# Fitting a helical minibinder to a Planktothricoides SH3b protein

This site on an SH3b domain-containing protein from Planktothricoides poses a mixed chemical problem. Leucines on its strands lie among arginines, and the surrounding loops present glutamines, prolines and aromatic rings. A binder has to cover the nonpolar surface while leaving the charged and polar groups with partners or with access to water.

The target sequence is: MLRNIFAIAISSAITTTSFGVHAQPQPDNRGNFRNVNWQSWRVVDRDPNGLNCRQGPGTNYNILRRFRFLTQIAPVSSREVKLDKDRDPWVEVIVDNNQSCFVRSHSAFILPSWDFYQQN

The starting design is a helical minibinder of 69 residues: DEEDRRLLKEEFLKGVEGFKATKDVSFFRFITRVMLGLMDEEIYKELLEKSKKISPEAAKILKEVKKSQ

Modelled complex:
């Protein structure tokens, strides 16, 4: 004999808010970081003039500033890349409280850092 | 330049601690390949010894990546 149970919808959402460990971003096989969901990054650009940080995603945008080798930088809160005309990724990073700029999102220029919870 | 050398060493050793915590071999090998290109032989030798104390596995990976370059 089949039992017919009209189950009242029980919202038994066990809401596990877990702040899990995010997987470290890995570059693709061309060195591009297309996932920038990581709080802290280091400039690894060997150029003695530093890493250009621009008004927009692409070399056609004006340089706003340069970052020294090993400067710690952080993406803006969206943590998304934007593509330039050649479909190369750029990440918008925080300069100070009121400014941001774009750096090329590539392992020649930036790497994820473990220091993502530390303050200066 | 001495400050840059100090910061490079500190950043790599943070990566060793990260590897110890995550065991993400492919990522640590990638990071190591990039950072080795930024090291001289003196820094490499120092980091190898310090890495052995933190994670023998990370030190092994550092040696393997060095050898492959």

Each step mutates the incumbent, the best design so far, and is judged against it. All structures and outcomes here come from computational prediction and scoring of the interface, and none has been confirmed by experiment.

## Step 1: E11P

E11P, in helix 1, gives a poorer predicted binder. The glutamate forms a salt bridge with target R42 and a hydrogen bond with target S113, whereas the proline variant cannot be placed reliably. Proline offers neither interaction and may also distort the helix.

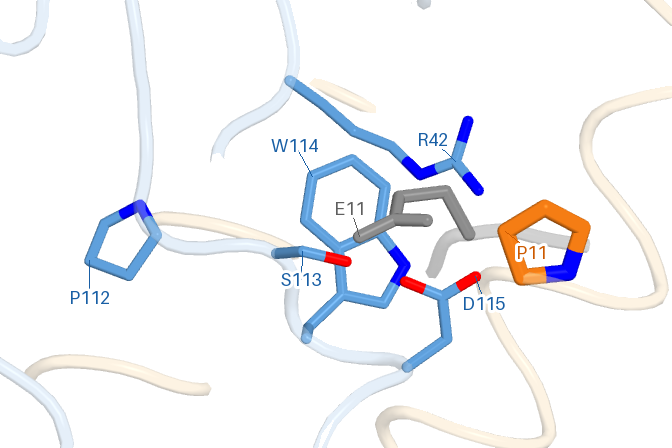
E11P near target R42, S113 and W114, with the old side chain gray, the new one orange and target residues blue. In every panel, a dashed line is a polar contact in that particular model; the discussion ignores those that don't recur across predictions.

## Step 2: K50A

K50A, in helix 3, ranks about level with the incumbent and is not kept. Neither lysine nor alanine touches the target consistently. Binder F27 picks up a contact with target W114, to no evident benefit.

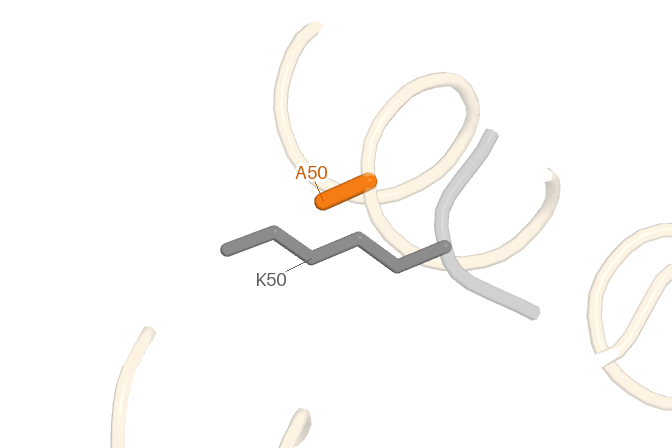
K50A, with no target residue close enough to draw.

## Step 3: G18L

The calculation disfavors G18L. This helix 1 glycine just grazes target W114, and with leucine the binding mode becomes uncertain. There may be too little room for a bulky side chain.

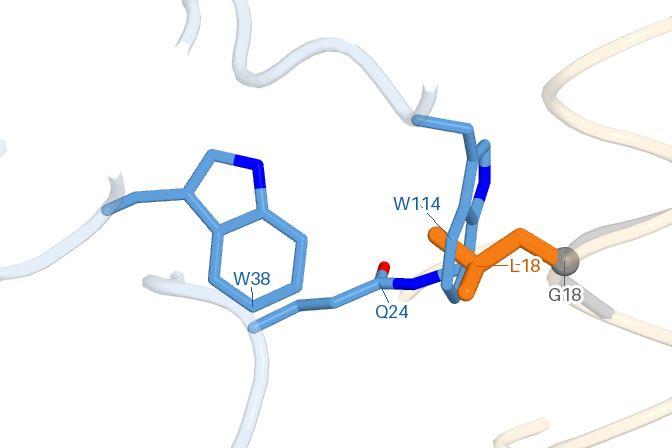
G18L overlaid on the earlier pose, near target Q24, W38 and W114.

## Step 4: I31W and K50A

With I31W and K50A together, the design is a far better predicted binder and becomes the incumbent. In helix 2, I31 rests against target L111. Tryptophan keeps that contact, reaches target W114 and hydrogen-bonds to the backbone of target P112, as its broad ring and indole NH allow. Binder F27 also gains target W114 and binder M35 gains target L111, although binder E11 now lies near the like charge of target D115.

Position 50 stays out of the interface. Since K50A alone makes no difference, the tryptophan very likely accounts for the gain.

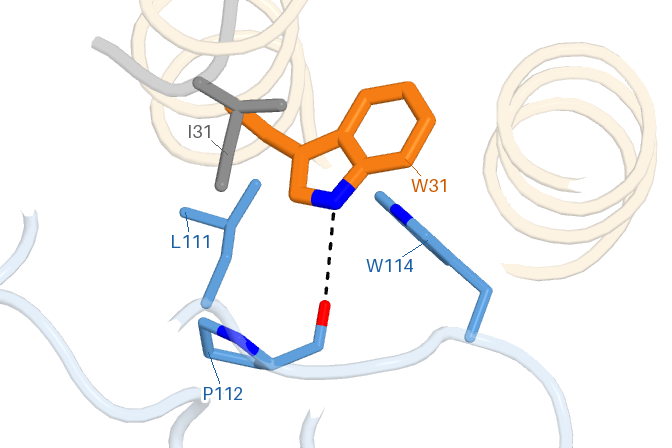
I31W beside target L111, P112 and W114.

## Step 5: L38A

L38A ranks far worse than the new incumbent. From helix 2, the leucine lies against target V44, R46 and F69, while alanine reaches only F69. Binder V34 gains a contact with target V44, but binder W31 loses its hydrogen bond, among other shifts. A methyl group seems too small to fill this corner.

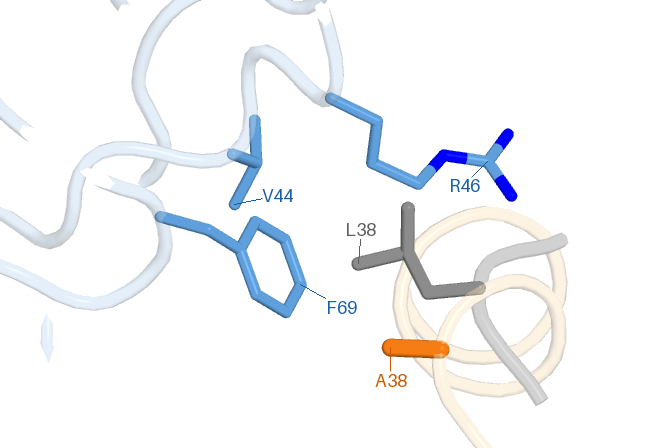
L38A with target V44, R46 and F69.

## Step 6: E11K

The charge reversal E11K is expected to give a much weaker binder. The glutamate pairs with target R42, and the lysine variant has no dependable placement. A positive charge might seem to suit nearby target D115, but the pairing with the arginine appears to matter more.

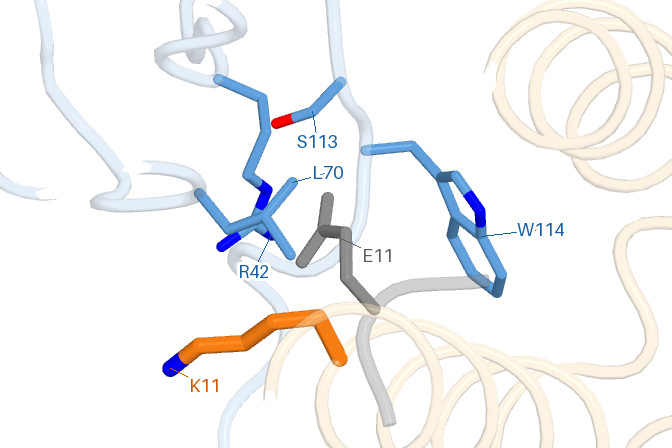
E11K among target R42, L70, S113 and W114.

## Step 7: D4A and F27Y

D4A with F27Y is far inferior by the score. In helix 1, alanine still touches target F69 but gives up the salt bridge to target R68. In helix 2, tyrosine retains target Q24, Q26 and W114 but loses P25 and P112, and binder W31 slips off target L111. The missing charge, the added hydroxyl or both could be responsible.

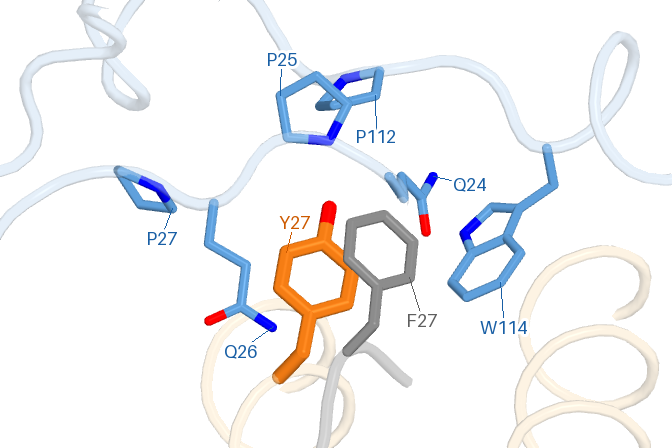
F27Y against target Q24 to P27, P112 and W114.

## Step 8: K23E

K23E leaves the ranking essentially unchanged, so the incumbent stays. This binder loop position makes no lasting target contact with either charge, which probably explains the indifference.

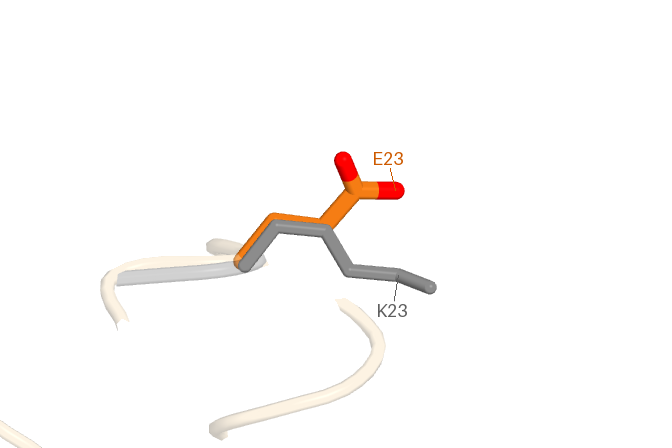
K23E, with the old binder overlaid on the new pose and no target residue near enough to show.

## Step 9: F19L and F28S

Combining F19L and F28S yields a much poorer predicted binder. In helix 1, leucine sits against target W114, which binder F19 only brushes. In helix 2, serine loses the contact that binder F28 makes with the same tryptophan. Removing both rings may also loosen the binder's own packing, but the two effects cannot be separated.

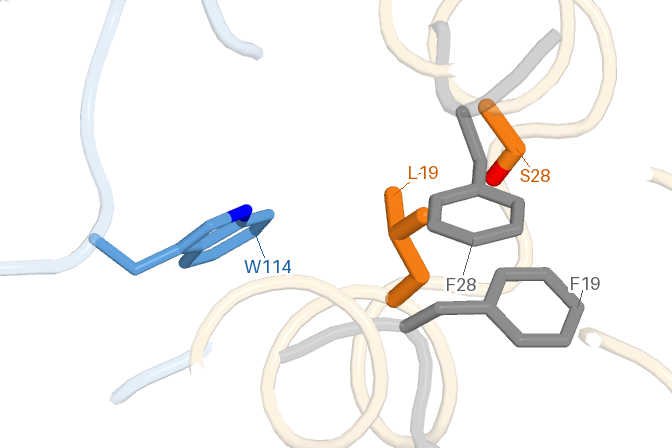
F19L and F28S near target W114, with the old binder overlaid on the new pose.

## Step 10: L8A and G37A

L8A with G37A is strongly disfavored by the calculation. In the incumbent, L8 of helix 1 touches target L70, while G37 of helix 2 has no persistent partner. The variant finds no convincing binding mode. Lost nonpolar contact and crowding by the new methyl at 37 are both plausible causes.

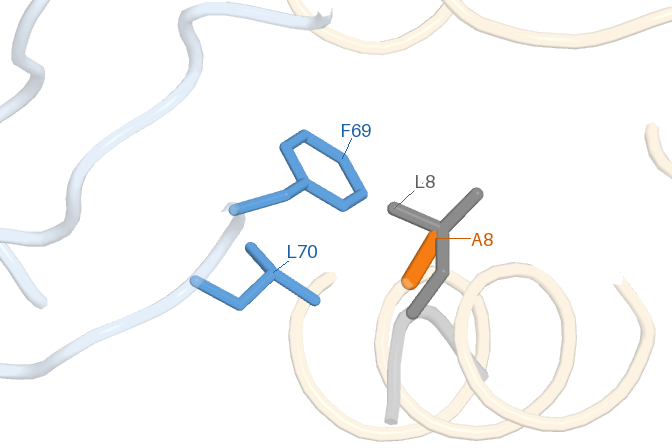
L8A beside target F69 and L70.

## Step 11: D24N

D24N ranks better and is carried forward. In the binder's loop, aspartate skims target Q24, and asparagine skims target A23 and Q24. Binder F27 gains a backbone hydrogen bond with target Q26, while binder L8 loses target L70. The neutral amide may let this edge settle against the target's loop, though such light contacts make that tentative.

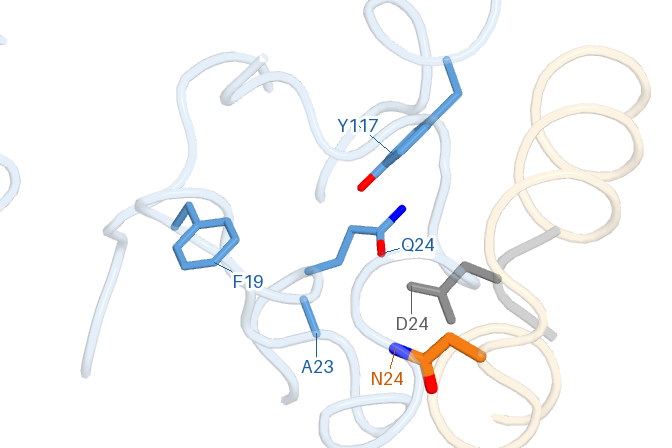
D24N near target F19, A23, Q24 and Y117.

## Step 12: S68A

S68A, in helix 4, is on a par with the incumbent by the score and is not adopted. Neither side chain engages the target steadily. Binder L8 regains target L70 without moving the ranking.

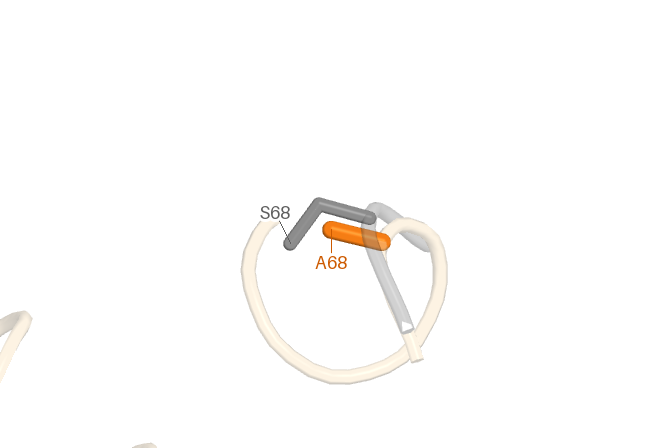
S68A, with no target residue within drawing range.

## Step 13: G18E and F27L

The design carrying G18E and F27L is expected to be a far weaker binder. Binder G18 lightly touches target W114 and Y117, and binder F27 nestles among target Q24, P25, Q26, P112 and W114. The variant cannot be positioned with confidence. A charge in a tight space, the loss of a flat ring, or both may be the cause.

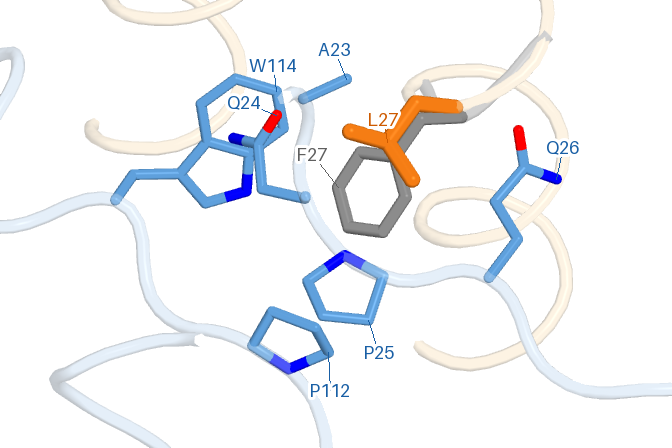
F27L overlaid on the earlier pose, near target A23 to Q26, P112 and W114.

## Step 14: D4F

D4F ranks far worse. Phenylalanine keeps the contact with target F69 but cannot form the salt bridge to target R68. Helix 2 suffers too, with binder M35 leaving target L111 and binder L38 leaving target V44. This suggests that the carboxylate is what counts here, a reading consistent with step 7.

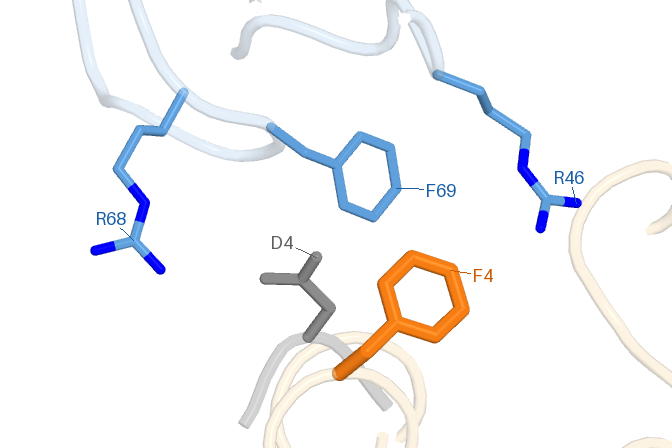
D4F with target R46, R68 and F69.

## Step 15: A58G

A58G, in helix 4, is superior by the score and gives the new incumbent. Neither residue has a regular target contact, so the local contacts do not explain the result. Elsewhere, binder D4 and L8 gain target L70, and binder E11 gains a hydrogen bond to target S113. Binder F27 loses its backbone hydrogen bond, and binder F28 leaves target W114. A small shift of the helices is one possible explanation.

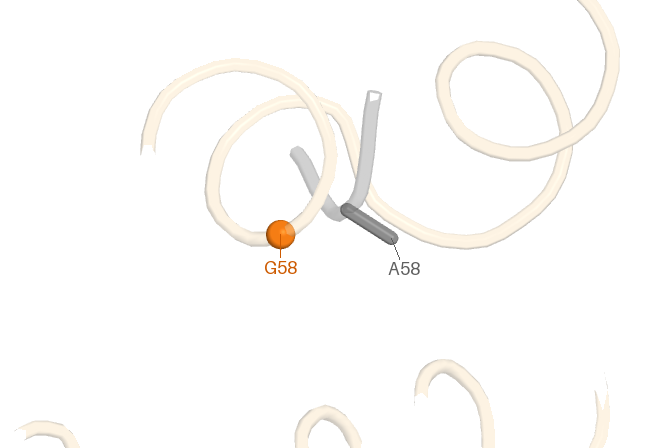
A58G, with no target residue near enough to include.

## Step 16: L7F

L7F, in helix 1, produces a poorer predicted binder. The ring keeps leucine's contact with target L70 and adds target R42. However, binder E11 stops packing against that arginine, and binder D1 and D4 lose their salt bridges to target R68. The extra bulk seems to disturb the neighboring charge pairs.

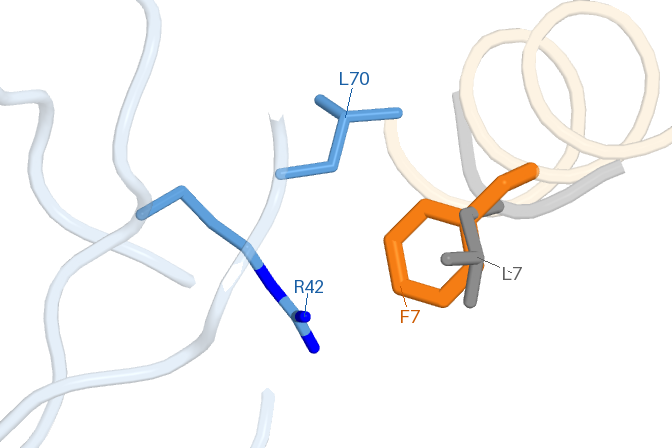
L7F beside target R42 and L70.

## Step 17: E11A and G18F

The calculation heavily disfavors E11A with G18F. The incumbent's E11 pairs with target R42 and hydrogen-bonds to target S113 and the W114 backbone, while its G18 grazes that tryptophan. No reliable complex emerges for the variant. Both positions have resisted single mutations, so either change could contribute.

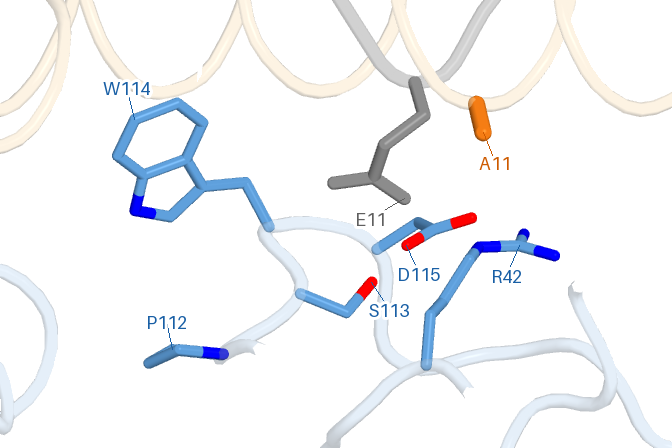
E11A near target R42 and P112 to D115.

## Step 18: F27L and W31P

F27L with W31P is much inferior by the score. In the incumbent, both rings touch target W114, with F27 also meeting target Q24 to Q26 and W31 covering target L111. Without them the placement is uncertain. Proline cannot donate the hydrogen bond to target P112 and probably disrupts helix 2, though neither mutation is tested alone.

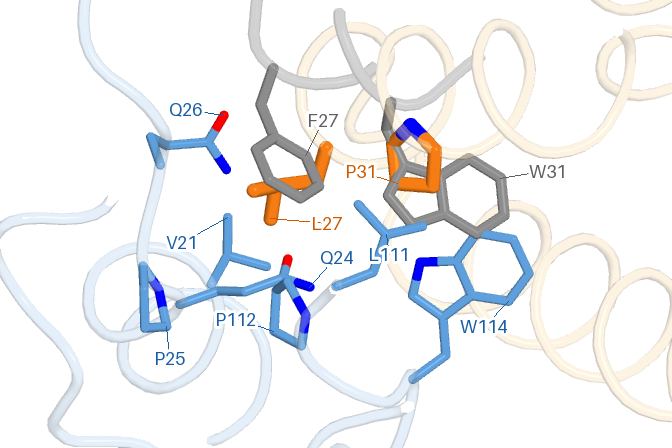
F27L and W31P near target Q24 to Q26, L111, P112 and W114.

## The design with D24N, I31W, K50A and A58G

The best design overall is the incumbent from step 15, a far better predicted binder than the start, with a confidently modelled interface.

Its sequence is: DEEDRRLLKEEFLKGVEGFKATKNVSFFRFWTRVMLGLMDEEIYKELLEASKKISPEGAKILKEVKKSQ

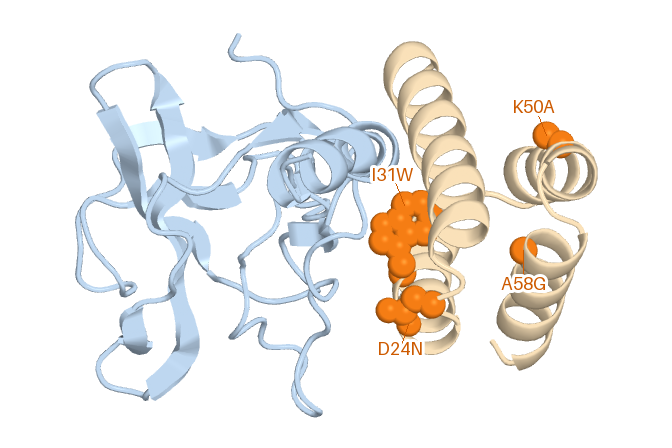
The final complex, with the target pale blue, the binder pale orange and side chains that differ from the start as orange spheres.

## What the predictions favor against this target

On binder helix 2, the predictions favor large nonpolar side chains. The clearest gain points to tryptophan at 31, which spans target L111 and W114 and hydrogen-bonds to the P112 backbone. Leucine at 38 covers target V44, R46 and F69 as alanine cannot. Phenylalanine at 27 fits among target P25, P112 and W114, although its replacements appear only in double mutations. Binder F30, V34 and M35 also meet target L111 but are untested.

On helix 1, the predictions favor acids opposite the target's arginines, with binder D4 facing R68 and binder E11 facing R42. Between them, binder L7 and L8 cover target L70. Neutral asparagine is preferred to aspartate at binder position 24, while the advantage of glycine at 58 may be peculiar to this scaffold.

The changes to avoid in the binder are removing those acids, adding bulk at 7 or 18, trimming the large side chains of helix 2, and putting proline into either contact helix.